Engineer: A lone tyrosine is the only aromatic residue at this site on our target, a bacterial DUF2190 domain-containing protein.

The target reads: MQPLNKNYVAEDATAQYLIAKAGTTNEKTLKSDAAAVNQLGVICQPGTVAIGDRTDITILGEAEVLCAGNIDAGKSFTSDGAGKAVAANAGERATGIVLEAGAATRIVRCLVIPHTA

The starting antibody Fv reads: VH: EVQLVESGGALVQPGRSLRLSCAASGFTFSKKHMHWVRQAPGKGLEWVSGIDVHGHPLGYADSVKGRFTISRDNAKNSLYLQVNSLRAEDTALYYCVKESPTITEEIIGLLYFDYWGQGTLVTVSS VL: DIVMTQFPLSLPVTPGEPASISCRSSQSLISDLGENVLDWYLQKPGQSPQLLIYLVSHRASGVPDRFSGSGSGTDFTLKISRVEAEDVGVYYCMQYLELPTFGQGTRLEIK

Here is the predicted structure of the unmutated complex.
């Protein structure tokens, strides 16, 4: 299955493998944080993305995400304060599901599928 | 200015429990991973535990697993460590520690401890 | 657990001379992002630890340029080009590739 990617204008600095949330308009994006309930998906644009530049985000399907903590394979993930993946608690808005075990500093395969964990 | 102020350390007998606290200010506490690091008198540093922004423990050192529980209250900007079944080897100064920001314009995945408290002393003696 | 081993454990130096501290990890510290997740801390007498160097070679804010770090994989070095009296203390390396672990510490003292 090929992922669905969509292009956005970054309103703050971000990078490949980080979780993105909705920006101030429907064509803009912000790096996600721990309070976000409006997560869009995972940045797939290689490298770093400067404020004002365009970036591709995987909004549905397989992607790769940078983890900040332990996440068992098959579990829902959400954002930490800097757009990295951490395990989602029950009832939290999740960006998707990790397809392999996550740990701090790991980039893991995931399925971007926004849902409530 | 970032400040981390620990409390709750005491002189106690083996087998007792304590609850250590850390009051945080000068940053958005709810957006940062937090940690406890301890140092036995005259010894080196030992990471004890860490906790993510959602209150999920990142893990525990093997020496404290099953006895210590890390927690946080984001509404009160506070980090906690419940230390149960204390042993002589748990005698240490316990530091509250803030994890770094994750990204700069040039670097993804920063991981270091940028601010440390002054510590709270736990002494376990019979 | 990743074991961090420091050499030497005690380092007496004459002021103005260079110092070198080694840190070895039991496994590679290279993350999936290609960075070695190895940091250095200094604990001055009577103080809490403070960050000195992060990701092998990056100096923290306010750290003098006489401090430098190098290395990759499992072998890392902290160098002080000219030791000053204020550099006295215990130096720790730390890995954060997995759950953090510290080296034993290297005590730097003025002769």
């Amino acid at each position: 299955m090929q992922p669905l990617n969509k292009n956005y204008v970054a309103e703050d600095a971000t990078a490949q493998y980080l979780i993105a949330k909705a920006g101030t308009t429907n064509e803009k994006t912000l790096k996600s944080d721990a309070a976000a309930v409006n997560q869009l998906g995972v940045i797939c644009q290689p490298g770093t993305v400067a404020i004002g530049d365009r970036t591709d985000i995987t909004i549905l399907g397989e992607a790769e995400v940078l983890c900040a903590g332990n996440i068992d394979a098959g579990k829902s993930f959400t954002s930490d304060g800097a757009g990295k993946a951490v395990a989602a608690n029950a009832g939290e808005r999740a960006t998707g599901i990790v397809l392999e075990a996550g740990a701090a500093t790991r980039i893991v395969r995931c399925l971007v599928i926004p849902h409530t964990a | 200015e970032v400040q981390l102020v620990e409390s709750g350390g005491a002189l106690v007998q083996p087998g007792r429990s304590l609850r250590l606290s850390c009051a945080a200010s000068g940053f958005t506490f709810s957006k940062k991973h937090m940690h406890w690091v301890r140092q036995a008198p005259g010894k080196g540093l030992e990471w004890v535990s860490g906790i993510d922004v959602h209150g999920h423990p990142l893990g525990y050192a093997d020496s404290v697993k099953g006895r210590f529980t890390i927690s946080r209250d984001n509404a009160k900007n506070s980090l906690y460590l419940q230390v149960n079944s204390l042993r002589a080897e748990d005698t240490a100064l316990y530091y509250c520690v803030k994890e770094s920001p994750t990204i700069t314009e040039e670097i993804i995945g920063l991981l270091y401890f940028d601010y440390w408290g002054q510590g709270t002393l736990v002494t376990v003696s019979s | 657990d990743i074991v961090m081993t420091q050499f030497p454990l005690s380092l007496p130096v004459t002021p103005g001379e260079p110092a070198s501290i080694s840190c070895r990890s039991s496994q590679s510290l290279i993350s999936d992002l290609g960075e070695n997740v190895l940091d250095w801390y200094l604990q001055k007498p009577g103080q809490s630890p403070q960050l000195l160097i992060y990701l092998v070679s990056h100096r923290a804010s306010g750290v003098p340029d006489r401090f430098s770090g190098s290395g990759s994989g499992t072998d890392f070095t902290l160098k002080i080009s000219r030791v000053e009296a204020e550099d006295v203390g215990v130096y720790y390396c730390m890995q954060y590739l997995e759950l953090p672990t510290f080296g034993q510490g290297t005590r730097l003292e003025i002769k």

Analyst: Every structure and binding effect here is computed, not measured. Numbering is sequential along each chain; heavy and light mark antibody residues, and their contact partners belong to the target.

Engineer: What comes of heavy Val53→Thr in CDR-H2 with light Ile30→Leu in CDR-L1?

Analyst: This is expected to be a far stronger binder, and becomes the template for further mutations. Heavy Val53 rests against Ala34 and Asp80, whereas threonine only grazes Asp80 and Gly81. Heavy Asp52 and His54 gain Val86, while the histidine releases Ser79 and Glu92. Light position 30 has no steady contact either way, but neither mutation can be credited alone.

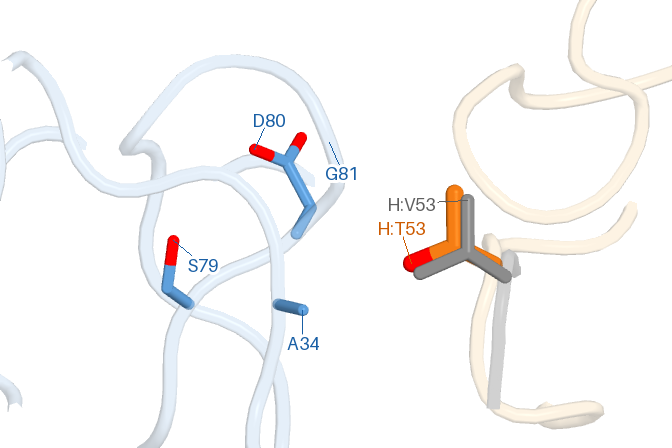
Heavy Val53→Thr, old side chain gray and new orange, with target Ala34, Asp80 and Gly81 in blue. The close-ups each come from a single predicted structure, whose polar contacts are dashed; the text goes by what most predictions agree on, which may be fewer bonds.

Engineer: And heavy Pro101→Tyr, in CDR-H3?

Analyst: A stronger binder is expected, so this becomes the template. Proline makes no lasting contact; tyrosine reaches Ala82 and Lys84, as heavy Thr102 leaves that lysine. Heavy Ile103 adds Leu18, and the heavy Pro57 backbone bonds to Asn70. The longer reach probably helps.

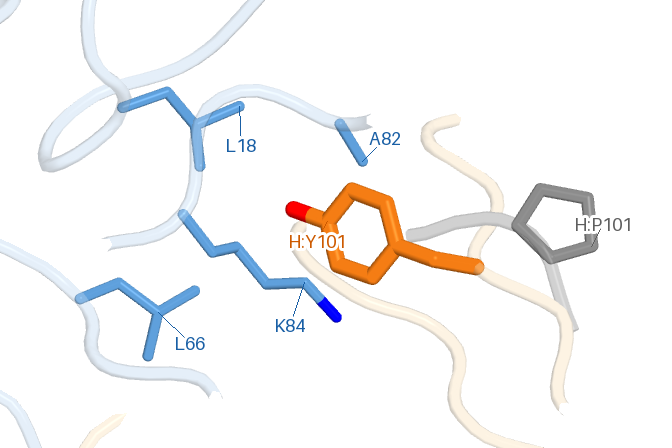
Heavy Pro101→Tyr with target Ala82 and Lys84.

Engineer: Heavy Thr53→Val and Ile108→His, with light Leu33→Phe?

Analyst: That is expected to be a far weaker binder, so the template stays. In the template, heavy Thr53 brushes Asp80, heavy Ile108 in CDR-H3 meets Ala15 and Thr48, and light Leu33 nestles against Tyr17, Leu66 and Ile107. The variant cannot be placed reliably, so contacts offer no explanation.

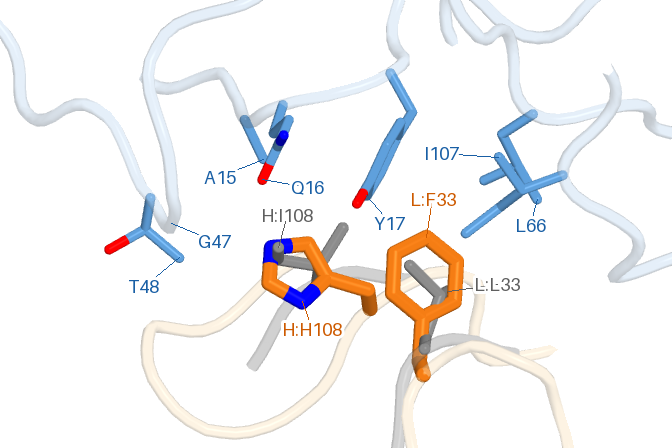
Light Leu33→Phe and heavy Ile108→His with target Ala15, Tyr17, Thr48 and Leu66.

Engineer: What about heavy Pro57→Leu, in CDR-H2?

Analyst: It is expected to be a weaker binder, and is dropped. The backbone bond to Asn70 survives, heavy His54 gains Ala34, and heavy Tyr101 loses Lys84. Proline's rigidity may help shape the loop.

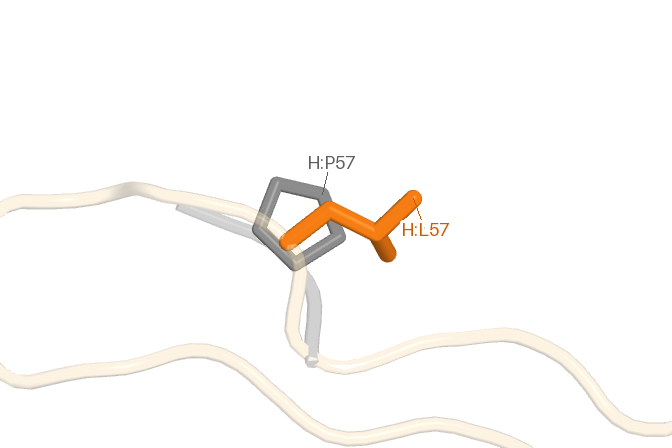
Heavy Pro57→Leu, with no target residue near enough to draw.

Engineer: Heavy His54→Lys with heavy Ile103→Glu?

Analyst: The expectation is a weaker binder; neither is kept. Heavy Lys54 trades packing against Thr78 and Val86 for a salt bridge to Glu92. Heavy Glu103 pairs with Lys31 but forfeits isoleucine's fit against Thr14, Leu18 and Lys31. Charge pairs apparently fail to repay the lost packing.

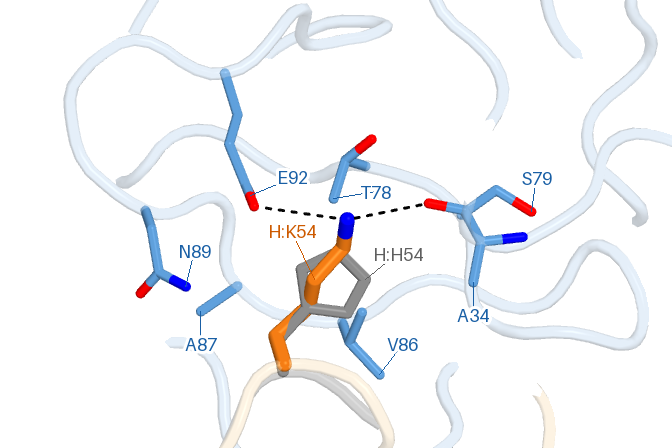
Heavy His54→Lys with target Thr78, Val86 and Glu92.

Engineer: How about heavy Ile107→Leu and light Asp32→Tyr?

Analyst: This pair is expected to give a weaker binder, and is set aside. Heavy position 107 skims Thr48 either way. Light Asp32 forms a salt bridge with Arg106 and a hydrogen bond to the target's Ile107 backbone. Tyrosine lies against Tyr17 and Ile107 without those bonds, the likely cost.

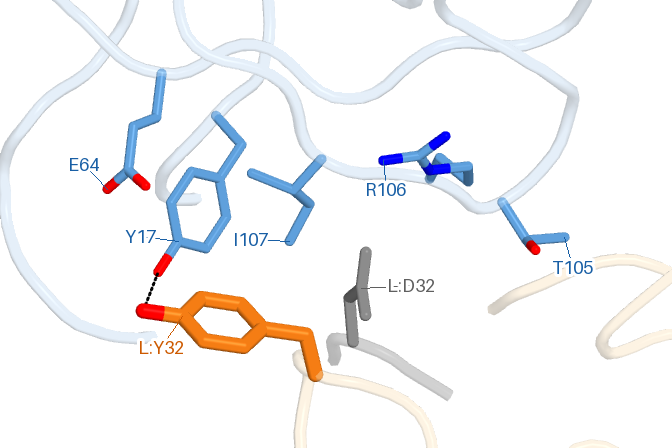
Light Asp32→Tyr with target Tyr17, Arg106 and Ile107.

Engineer: Light Asp32→Val alongside light Leu33→Phe?

Analyst: The template stays, since a weaker binder is expected. Valine touches target Ile107 but cannot make aspartate's polar bonds. Phenylalanine keeps Tyr17 and Leu66 while losing Ile107. Either mutation could contribute.

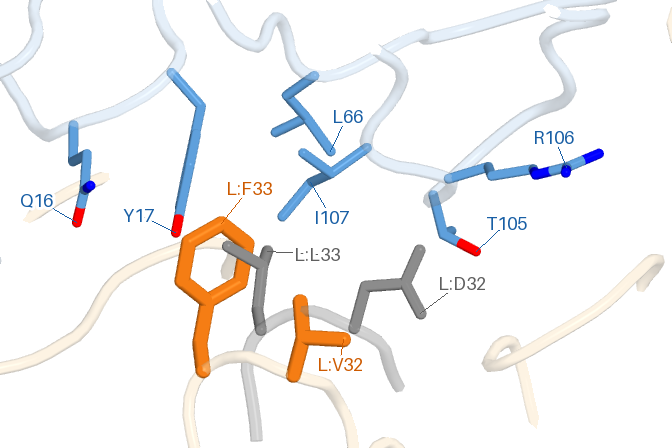
Light Asp32→Val and Leu33→Phe with target Tyr17, Leu66, Arg106 and Ile107.

Engineer: Heavy Leu58→Phe, plus light Asp32→Asn and Leu33→Pro?

Analyst: Together they are expected to make a weaker binder, and are discarded. Heavy Phe58 keeps the backbone bond to Asn70 and adds Gly69. However, neutral light Asn32 loses the salt bridge and hydrogen bond, and light Pro33 abandons Tyr17 and Leu66, suggesting a loosened CDR-L1.

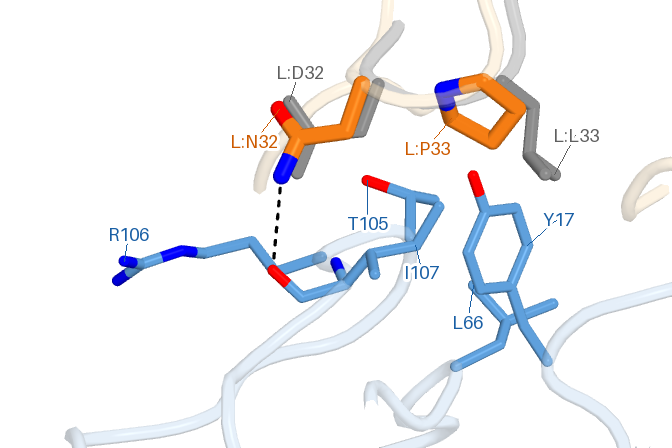
Light Asp32→Asn and Leu33→Pro with target Tyr17, Leu66 and Arg106.

Engineer: What of heavy Lys31→Arg, in CDR-H1, with light Asp32→His?

Analyst: It is expected to be a weaker binder than the template, which stands. Arginine stays against Asp33 but loses lysine's salt bridge there and its Gly81 contact. Light His32 retains only packing against target Ile107. Both chains lose charge pairing, so the blame is unclear.

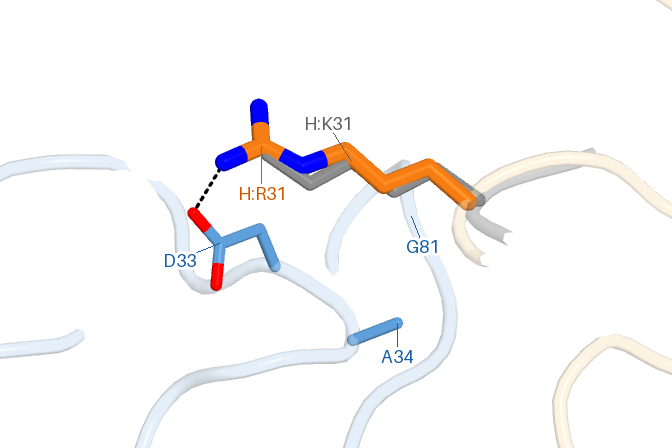
Heavy Lys31→Arg with target Asp33, Ala34 and Gly81.

Engineer: Heavy His56→Arg and heavy Ile107→Val?

Analyst: A far weaker binder is expected; both are dropped. Arginine keeps Ala87 but loses histidine's hydrogen bond to Asn89, and the heavy Pro57 and Leu58 backbones release Asn70. Valine loses only a faint touch on Thr48. A disturbed CDR-H2 seems plausible, though this round cannot isolate it.

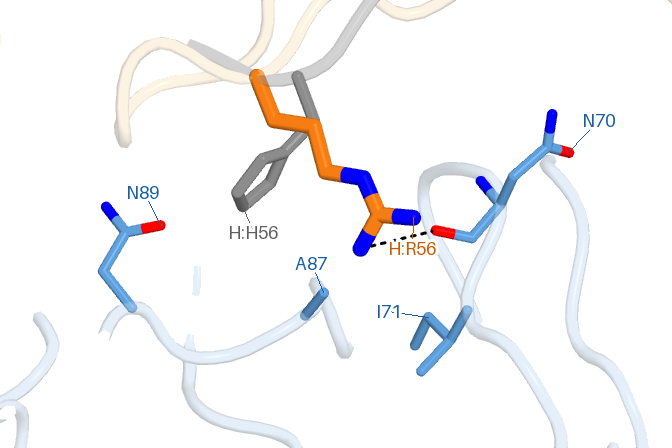
Heavy His56→Arg with target Asn70, Ala87 and Asn89.

Engineer: Heavy Glu106→Ala with heavy Ile108→Leu, both in CDR-H3?

Analyst: This is expected to be a comparable binder, leaving the template unchanged. Alanine gives up a glancing Thr48 contact, while leucine keeps Thr48 and swaps Ala15 for Gly47, apparently an even trade.

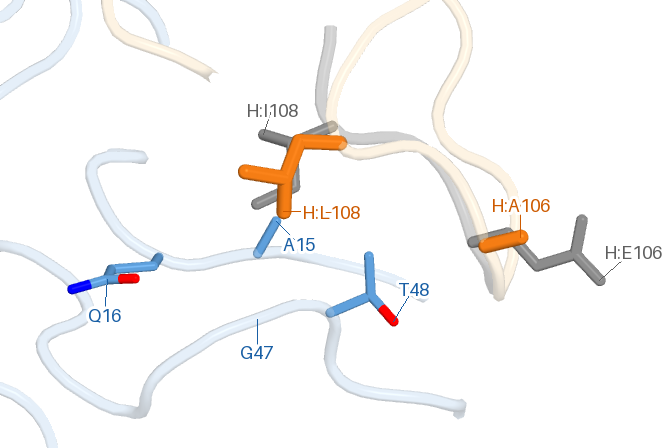
Heavy Glu106→Ala and Ile108→Leu with target Ala15, Gly47 and Thr48.

Engineer: And heavy Lys31→Arg, Leu58→His and Glu105→Ile?

Analyst: Expected binding is about the same, and the template stays. This time arginine preserves the Asp33 salt bridge. Heavy positions 58 and 105 still bond to Asn70 and Thr48 respectively through their backbones, which may explain their tolerance.

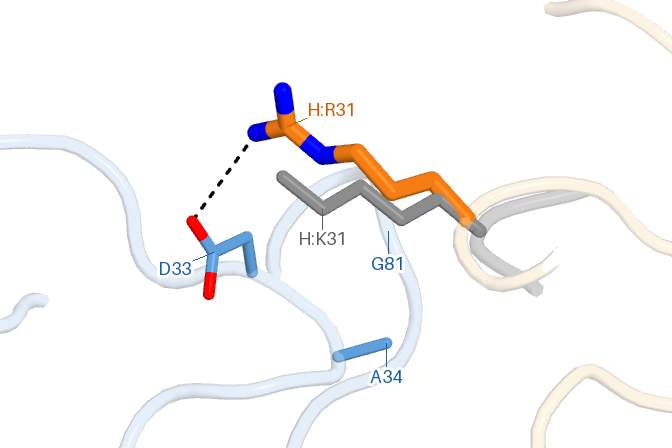
Heavy Lys31→Arg beside target Asp33, Ala34 and Gly81.

Engineer: Heavy Glu99→Ile, Ile103→Val and Leu111→Arg, all in CDR-H3?

Analyst: That combination is expected to be a far weaker binder, and is discarded. Heavy position 99 stops grazing Lys84, and the shorter Val103 loses Thr14, Leu18 and Lys31. Heavy Arg111 puts positive charge near Lys84, which leucine merely brushes. Light Asp32 also loses its salt bridge. Repulsion and lost packing may both matter.

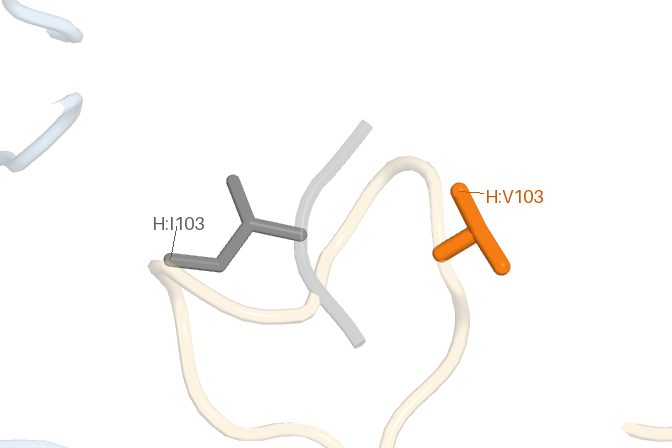
Heavy Ile103→Val, the old binder overlaid on the new pose, with no target residue near enough to draw.

Engineer: Heavy Leu58→Tyr and Ile103→Gln, with light Leu33→Glu?

Analyst: The result is expected to be a weaker binder, so none carries forward. Tyrosine and glutamine add hydrogen bonds to the Ala68 and Thr14 backbones respectively. But glutamine loses Leu18 and Lys31, and light Glu33 keeps only Leu66. Polar side chains probably suit these packing spots poorly.

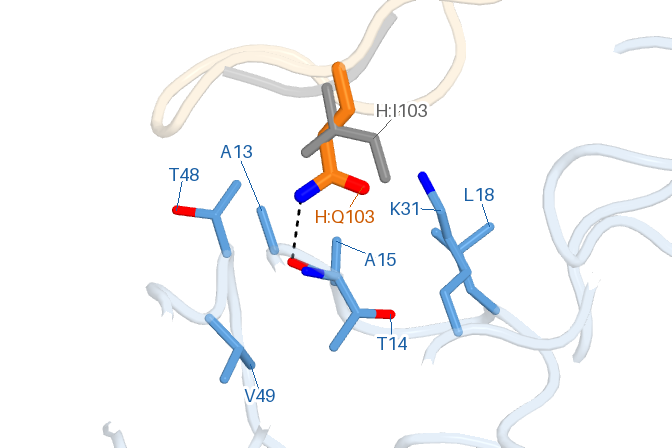
Heavy Ile103→Gln with target Ala13, Thr14, Leu18 and Lys31.

Engineer: What about heavy Lys31→His, Thr53→Ser and Tyr101→Glu?

Analyst: This is expected to be a stronger binder, and becomes the template. Heavy His31 gives up the Asp33 salt bridge but adds Ala34 and a backbone-to-backbone bond with Gly81. Serine, like threonine, only skims the target. Heavy Glu101 keeps Ala82 and forms a salt bridge with Lys84, despite the like charge of nearby Asp80. The credit belongs to the set.

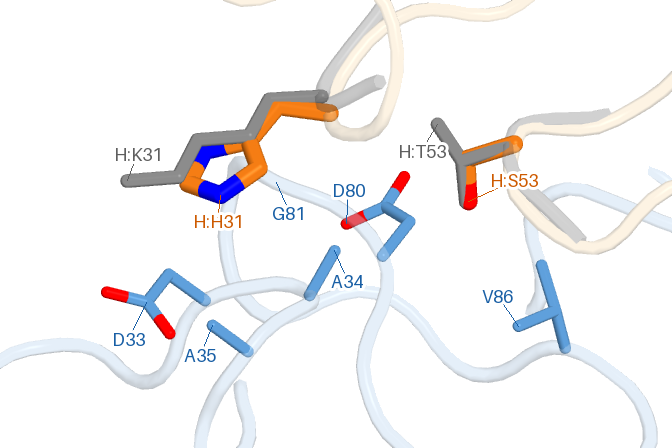
Heavy Lys31→His and Thr53→Ser with target Asp33, Ala34, Asp80 and Gly81.

Engineer: Which design leads overall?

Analyst: That one, expected to be a far stronger binder than the start, with a confidently predicted interface. It carries heavy Lys31→His, Val53→Ser and Pro101→Glu, plus light Ile30→Leu.

Its sequence is: VH: EVQLVESGGALVQPGRSLRLSCAASGFTFSHKHMHWVRQAPGKGLEWVSGIDSHGHPLGYADSVKGRFTISRDNAKNSLYLQVNSLRAEDTALYYCVKESETITEEIIGLLYFDYWGQGTLVTVSS VL: DIVMTQFPLSLPVTPGEPASISCRSSQSLLSDLGENVLDWYLQKPGQSPQLLIYLVSHRASGVPDRFSGSGSGTDFTLKISRVEAEDVGVYYCMQYLELPTFGQGTRLEIK

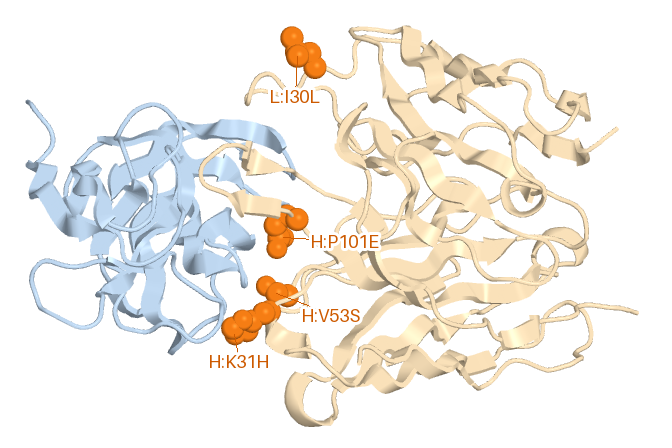
The final complex, target pale blue and binder pale orange, with side chains that differ from the start as orange spheres.

Engineer: So what does this target want?

Analyst: On the light chain, the predictions favor Asp32 pairing with target Arg106, and aliphatic Leu33 covering target Tyr17, Leu66 and Ile107. On the heavy chain, they favor hydrophobic Ile103 against Leu18, histidines at 54 and 56 near Val86 and Asn89, Pro57 beside Asn70, and a residue at 101 that reaches Lys84. Glutamate does that in the leading design, alongside heavy His31 and a small hydroxyl side chain at 53. Heavy His33 bonds to Asp80 but is never varied.

They disfavor positive charge near Lys84, replacing light Asp32, and trading hydrophobic packing at heavy 103 for polar bonds. Most rounds combine mutations, so these preferences remain inferences.